Biochemist: What are we starting from?

The target, a CP4-like integrase from Enterobacteriaceae: MKLNARQVDTAKPREKAYQLADGAGLYLEVVPSGSRYWRMKYRFNGKEKRMAFGVYPAVSLAQARALRNKAKKKLAEGIDPSFAKK

The starting nanobody: EVQLQASGGGFVQPGGSLRLSCAASGSTFLPSLIGWFRQAPGKEREFVSAINDDGGTTSYYADSVKGRFTISRDNSKNTVYLQMNSLRAEDTATYYCAPLGTFYDEDNPDYWGQGTQVTVSS

Folding the sequences together gives this model.
Amino acid sequence: MKLNARQVDTAKPREKAYQLADGAGLYLEVVPSGSRYWRMKYRFNGKEKRMAFGVYPAVSLAQARALRNKAKKKLAEGIDPSFAKK
Amino acid sequence: EVQLQASGGGFVQPGGSLRLSCAASGSTFLPSLIGWFRQAPGKEREFVSAINDDGGTTSYYADSVKGRFTISRDNSKNTVYLQMNSLRAEDTATYYCAPLGTFYDEDNPDYWGQGTQVTVSS
């Protein structure tokens, strides 16, 4: 189920960190301090990995989705996005 | 690959002020989108402030620092500043600056750097 901008903007911290999925590995992690982090779960060379795209609101939902799409393209080319030189 | 270095931390009494600086290592230019984060011992790292210089200047603040902290960017000095006023004991932490809006491995200590310690004590 995809997120909408209202869900992201109104996400409130809880006792434990929790995640809101947008699909294709992208999710928003809301930590107890109230920080809201964009992260992507992916696989590379048979290993599950995670990368960070930044923090809401400095990185918008639209920007996070664009980064996910760029990361998926690099993965399709056999490149680990988190270690990419350029 | 951009590595940022935070500096300007120190000891200060409650109600005091400090200005932190964030500069790129070597001859690398600063990225457009830079964020400040902080981490106290035994606590999770939290967002503090960010600045985007992408055709205009937009600043972002966590609710806990809004009205007390001001982020700014001086392109002539290739530096982002965090002006911290009205400091409180709960602002005590190691402060880090980091680029945002691209791919990062946040588990790599090189992404965060050493940070700069801010201690607010009565």

Structural biologist: Every structure and outcome here is predicted, not measured. Numbering runs sequentially along each chain, not by an antibody scheme.

The binder's CDR3 lies along a target strand, with Gly101 and Tyr104 making backbone hydrogen bonds to the target's Phe53 and Ala52. Binder Phe103 nestles among target Met51, Phe53, Pro81 and the helix bearing Leu67, Lys70, Ala71 and Lys74. Binder Glu106 forms salt bridges with target Arg39 and Arg50, and Asp107 also pairs with Arg50. Framework residues, including Phe37, Arg45 and Phe47, cover the target's Ser35, Tyr37 and Val55.

Biochemist: In the first round, does Ala50Asp/Gly101Leu/Tyr104Arg/Asp105Glu reduce the binder's affinity?

Structural biologist: Yes, predicted affinity falls sharply, and no reliable binding mode emerges. Binder positions 101 and 104 both paired with the target strand, so added bulk or charge there may interfere, but the mutations can't be separated.

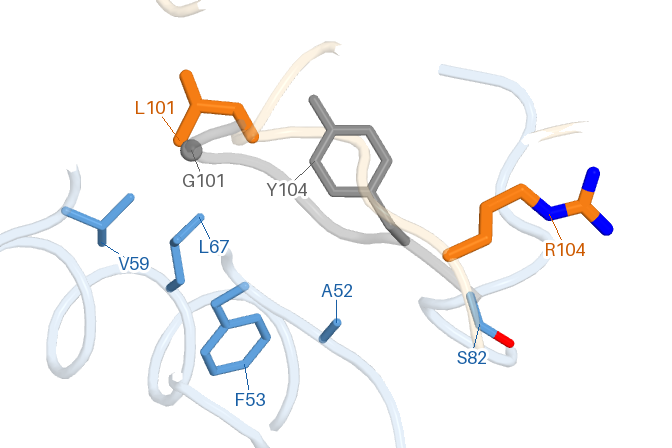
Gly101Leu and Tyr104Arg laid onto the earlier pose near target Ala52 and Phe53, with old side chains gray, new ones orange and target residues blue. In every panel, a dashed line is a polar contact in that particular model; some don't hold up in repeat predictions, and the text doesn't count them.

Biochemist: After Leu33Thr, how well does it bind?

Structural biologist: Probably less well, and its placement becomes uncertain. Leu33, in CDR1, rested against the target's loop residue Ala58. Shorter, more polar threonine presumably can't supply that hydrophobic contact.

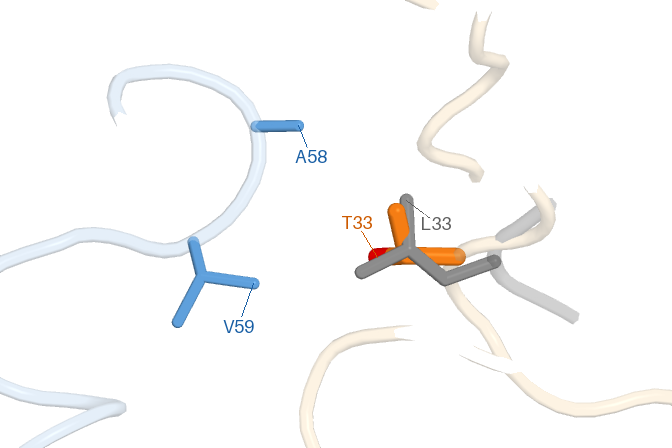
Leu33Thr beside target Ala58 and Val59.

Biochemist: Is the Tyr104Val/Glu106Arg variant a stronger binder than the parent sequence?

Structural biologist: No, it is predicted to be weaker, without a dependable pose. Arginine replaces an acid that paired with target Arg39 and Arg50, so repulsion is plausible, though losing the ring at binder position 104 could also matter.

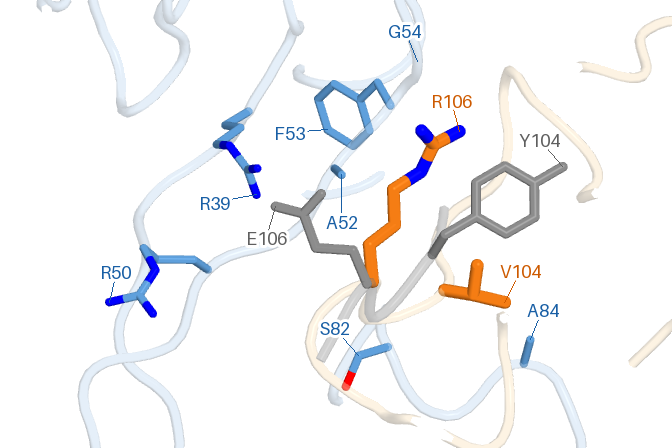
Tyr104Val and Glu106Arg near target Arg39, Arg50 and Ala52.

Biochemist: Does Leu100Val/Thr102Phe compromise binding?

Structural biologist: Yes, in the prediction, which no longer settles on an arrangement. Both original CDR3 residues only grazed the target, around Phe53. A phenyl ring at 102 might crowd the strand, but valine's part is unknown.

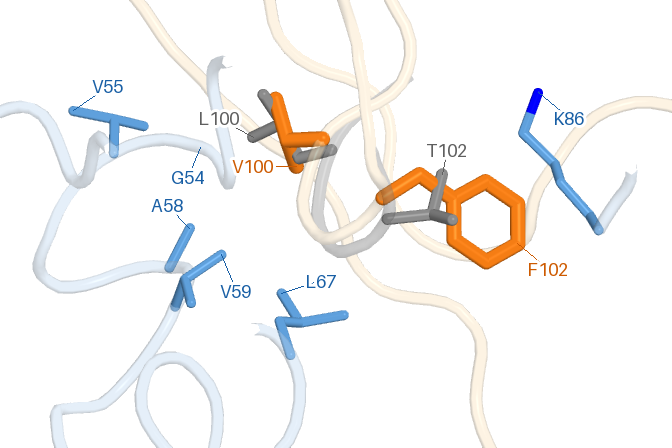
Leu100Val and Thr102Phe near target Gly54, Val55 and Leu67.

Biochemist: Does Phe103Thr/Glu106Trp reduce affinity?

Structural biologist: No, predicted affinity stays about level. Thr103 gives up most of phenylalanine's pocket, keeping target Phe53 and hydrogen bonding to the backbone of Pro81. Trp106 trades the salt bridges for packing on target Tyr37, Ala52 and Gly54. Binder Tyr104 loses its backbone bond, while Asp105 meets target Ser82. The new packing may offset the losses, but the parent sequence stays.

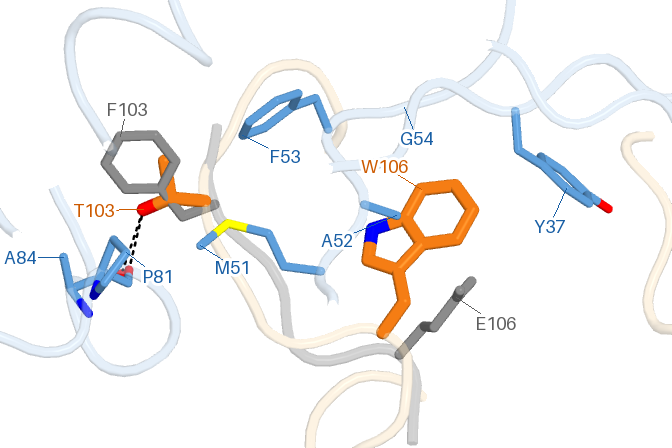
Phe103Thr and Glu106Trp near target Tyr37, Phe53 and Pro81.

Biochemist: How well does it bind after Gly101Ile?

Structural biologist: Probably less well, with no trustworthy pose. Gly101 bonded to the backbone of target Phe53. Glycine takes little room and adopts angles that branched isoleucine resists, and either property could matter here.

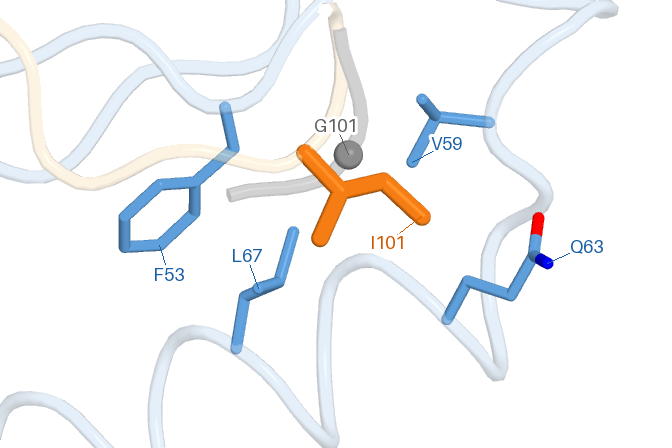
Gly101Ile near target Phe53, Val59 and Leu67.

Biochemist: Is Tyr104Phe a stronger binder?

Structural biologist: Yes, it is predicted to be stronger. The backbone bond to target Ala52 survives, and the ring now lies against Ala52, Phe53 and Gly54. Without its hydroxyl, it may settle more easily onto this nonpolar stretch. Binder Glu1 also gains a salt bridge to target Lys85. This becomes the parent sequence.

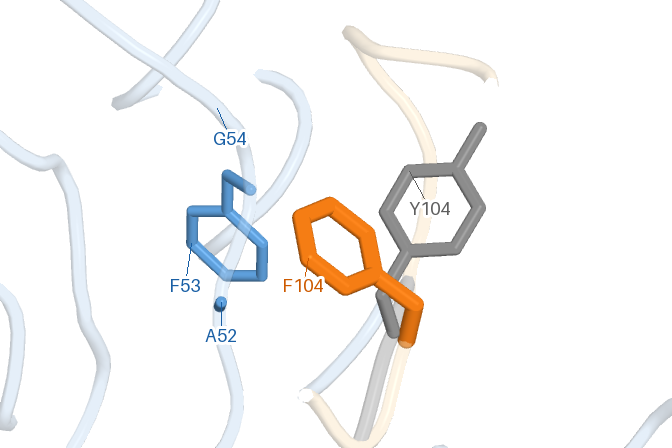
Tyr104Phe beside target Ala52, Phe53 and Gly54.

Biochemist: Does Phe103Lys/Phe104Met compromise binding?

Structural biologist: Yes, modelled binding weakens. Lys103 keeps only target Met51 from the pocket and bonds to the backbone of Ser82. Met104 still holds Ala52, but the binder loses Gly101's strand bond and Glu106's bridge to target Arg50. A positive charge may be unwelcome near the target's Lys70 and Lys74, although methionine could share the blame.

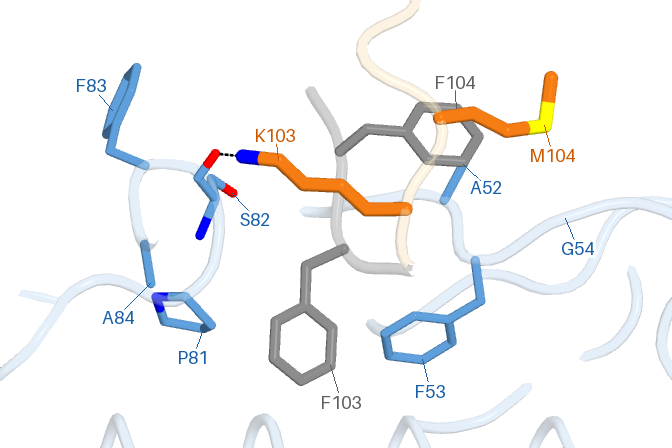
Phe103Lys and Phe104Met near target Ala52, Phe53 and Ser82.

Biochemist: Does Asn52Arg/Thr102Gly reduce affinity?

Structural biologist: No, it raises predicted affinity. In CDR2, Asn52 had no lasting contact, whereas the longer arginine hydrogen bonds to the target's Ala58 backbone and helix residue Gln63. Gly102, like threonine, only skims the target, but may relax the loop. Binder Leu100 now meets target Gly54, while Glu1 leaves Lys85 and Phe104 loses its packing on Ala52. Both mutations carry forward, with the credit undivided.

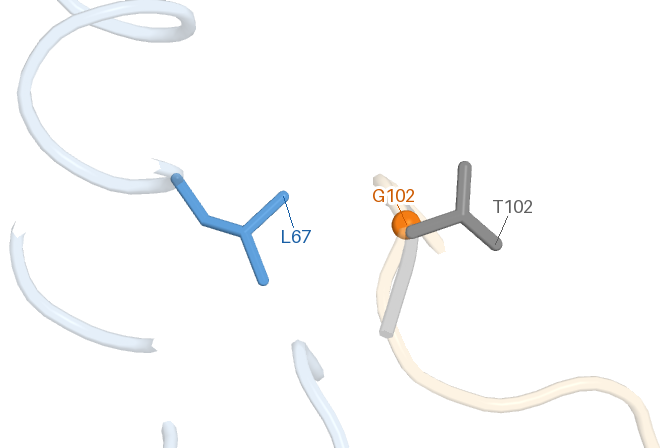
Thr102Gly near target Leu67.

Biochemist: After Asp105Leu, how well does it bind?

Structural biologist: Probably far less well. Asp105, in CDR3, had no persistent partner, and leucine actually adds contact with target Ser82, so the contacts don't explain the drop. Perhaps aspartate shapes the loop or complements this basic surface.

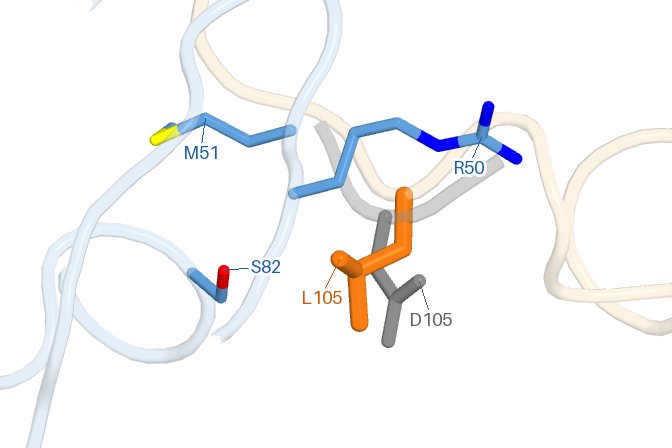
Asp105Leu near target Arg50, Met51 and Ser82.

Biochemist: Is Leu100Arg stronger than the parent sequence?

Structural biologist: No, it is expected to be much weaker, and it can't be placed reliably. Leucine sat against target Gly54. A long, charged side chain may be hard to accommodate against that uncharged stretch of strand.

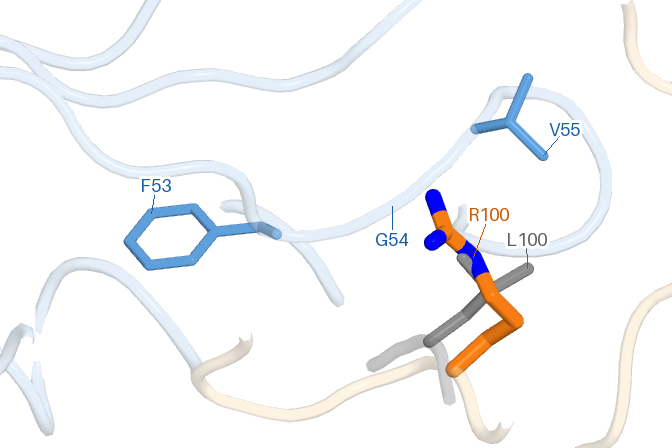
Leu100Arg beside target Phe53, Gly54 and Val55.

Biochemist: Does Leu100Val/Gly101Gln/Phe104Ile/Asp105His compromise binding?

Structural biologist: Yes, according to the prediction. Val100 only brushes the strand, and Gln101 touches target Val59 but loses the bond to Phe53, which binder Gly102 picks up. Ile104 keeps its bond to target Ala52, and His105 reaches Ser82 and Ala84. Meanwhile the framework lets go of target Tyr37 and Ser33, which may outweigh CDR3's gains.

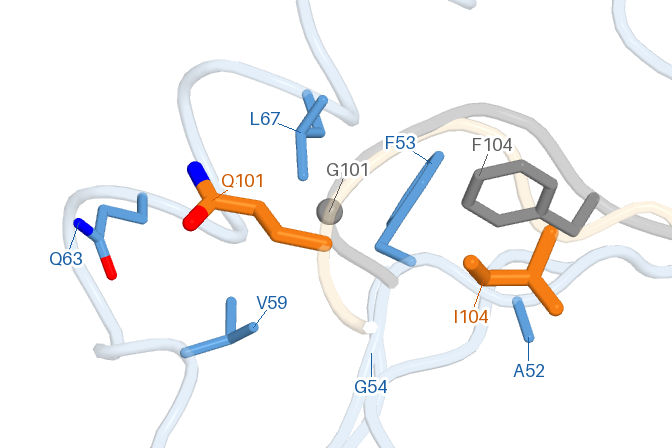
Gly101Gln and Phe104Ile near target Ala52, Phe53 and Val59.

Biochemist: Does Thr28Ser/Phe29Ser/Leu100Gln/Asn108Asp reduce affinity?

Structural biologist: No, computed affinity rises. Gln100 replaces packing on target Gly54 with a hydrogen bond to the Val55 backbone, which suits a neutral amide. Binder Gly102 now bonds to target Phe53, Phe37 meets Val55, and Phe104 regains its packing on Ala52. Binder positions 28, 29 and 108 have no consistent contact before or after, so glutamine is the likeliest contributor, though it isn't isolated. The whole set joins the parent sequence.

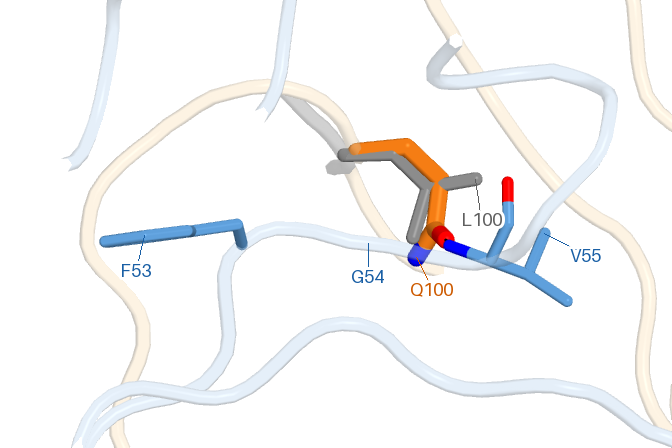
Leu100Gln beside target Phe53, Gly54 and Val55.

Biochemist: After Gln100Leu/Phe104Tyr, how well does it bind?

Structural biologist: Probably less well. These reversions remove glutamine's bond to target Val55 and the ring's packing on Ala52 and Lys85, though Leu100 returns to Gly54. The binder also loses Gly102's strand bond and Phe37's contact with Val55. That fits the earlier gains without apportioning them.

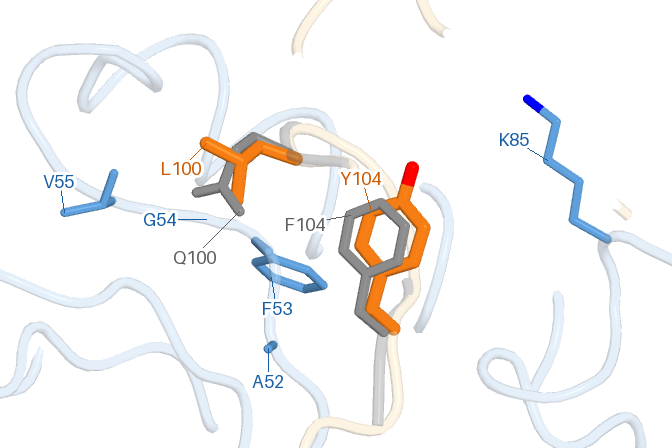
Gln100Leu and Phe104Tyr near target Ala52, Val55 and Lys85.

Biochemist: Is Gly56Arg/Gln100Leu/Gly102Val/Asp107Asn a stronger binder?

Structural biologist: No, it is modelled as far weaker. Leu100 and Val102 lose the bonds to target Val55 and Phe53. Neutral Asn107 drops the salt bridge to target Arg50, although binder Glu106 picks one up. Arg56, in CDR2, finds no stable partner. The polar losses probably add up.

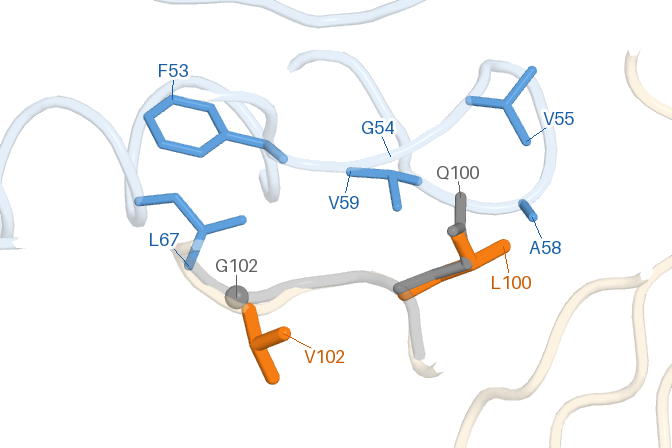
Gln100Leu and Gly102Val near target Phe53, Val55 and Leu67.

Biochemist: Does Gln100Leu/Gly101Glu/Gly102Thr/Phe103Trp compromise binding?

Structural biologist: Yes, predicted binding suffers heavily. Binder positions 100 to 102 all lose their hydrogen bonds to the target strand. Glu101 bonds to target Gln63 instead, and Trp103 fills most of the pocket, missing Leu67 but bonding to the Pro81 backbone. Those additions apparently can't replace the strand pairing.

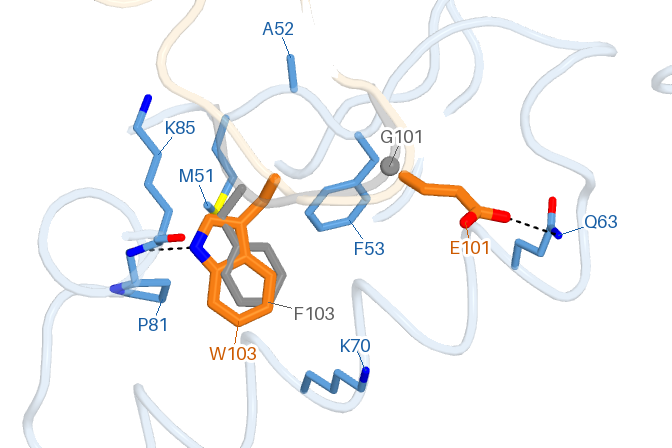
Gly101Glu and Phe103Trp near target Phe53, Gln63 and Pro81.

Biochemist: Does Leu33Arg/Ala50Arg/Asn52Glu/Phe103Trp, counted from the starting sequence and so replacing the current Arg52, reduce affinity?

Structural biologist: Yes, predicted affinity drops steeply, leaving no credible pose. Binder positions 33 and 50 bring bulky charges beside the target's small Ala58, and glutamate can't donate the hydrogen bonds that Arg52 offered Ala58 and Gln63. Tryptophan's own effect can't be disentangled.

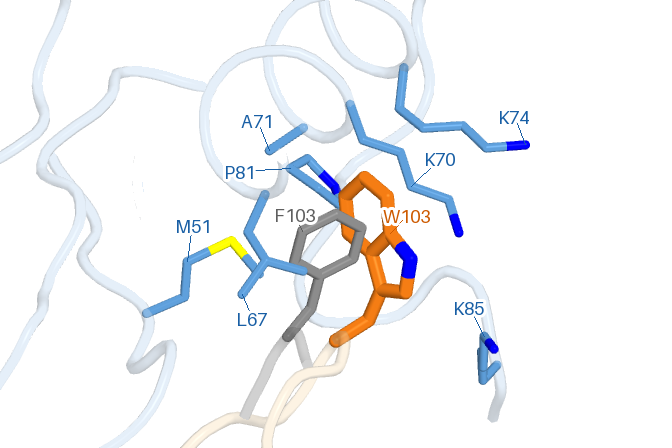
Phe103Trp near target Met51, Leu67, Lys74 and Pro81.

Biochemist: After Phe103Tyr/Phe104Met, how well does it bind?

Structural biologist: Probably less well. Tyr103 stays in the pocket and bonds to the backbone of target Leu67 and Ala71, but loses Lys70. Met104 keeps Ala52 and exchanges Lys85 for Phe53, while binder Gly102 loses its strand bond. Either mutation might nudge the loop out of position.

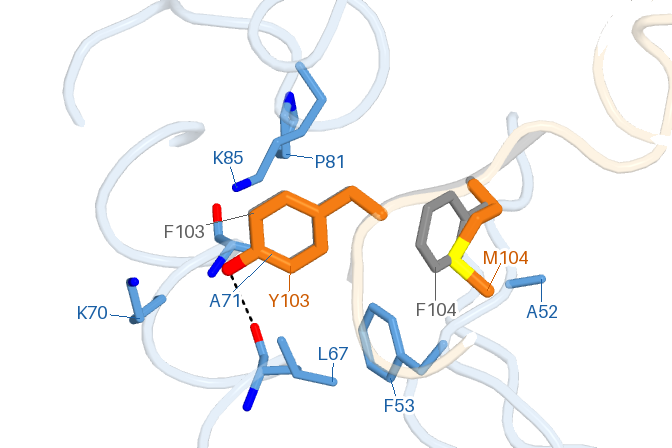
Phe103Tyr and Phe104Met near target Ala52, Leu67 and Ala71.

Biochemist: Which design comes out best overall?

Structural biologist: The one carrying Thr28Ser/Phe29Ser/Asn52Arg/Leu100Gln/Thr102Gly/Tyr104Phe/Asn108Asp. It is predicted to bind far better than the start, with a confidently modelled interface.

Its sequence: EVQLQASGGGFVQPGGSLRLSCAASGSSSLPSLIGWFRQAPGKEREFVSAIRDDGGTTSYYADSVKGRFTISRDNSKNTVYLQMNSLRAEDTATYYCAPQGGFFDEDDPDYWGQGTQVTVSS

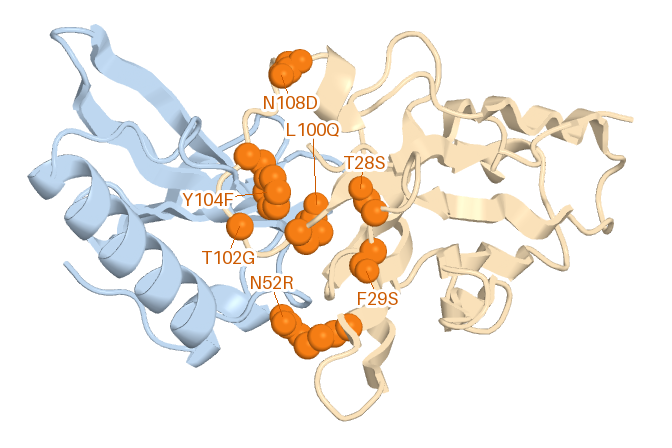
The whole final complex, with the target pale blue, the binder pale orange and side chains that differ from the start as orange spheres.

Biochemist: So what does this target want from a binder?

Structural biologist: The predictions favor a CDR3 that follows the target strand from Ala52 to Val55: a neutral amide at binder position 100, glycines at 101 and 102 for backbone pairing, and phenylalanine at 104. Phe103 suits the pocket between strand and helix, and acids at 106 and 107 complement target Arg39 and Arg50. Still, threonine at 103 together with tryptophan at 106 holds level, so that arrangement isn't the only option.

Outside CDR3, they favor hydrophobic Leu33 against target Ala58, a long hydrogen bond donor at binder position 52 reaching Ala58 and Gln63, and preserved framework contacts around target Ser33, Ser35, Tyr37 and Val55.

They disfavor arginine at binder position 100, larger residues at 101, and leucine in place of Asp105. Positive charge at 103 or 106 and bulk at 102 also look risky, though these appear only alongside other mutations. Extra contacts alone don't guarantee better predicted binding, especially when they come at the expense of strand pairing.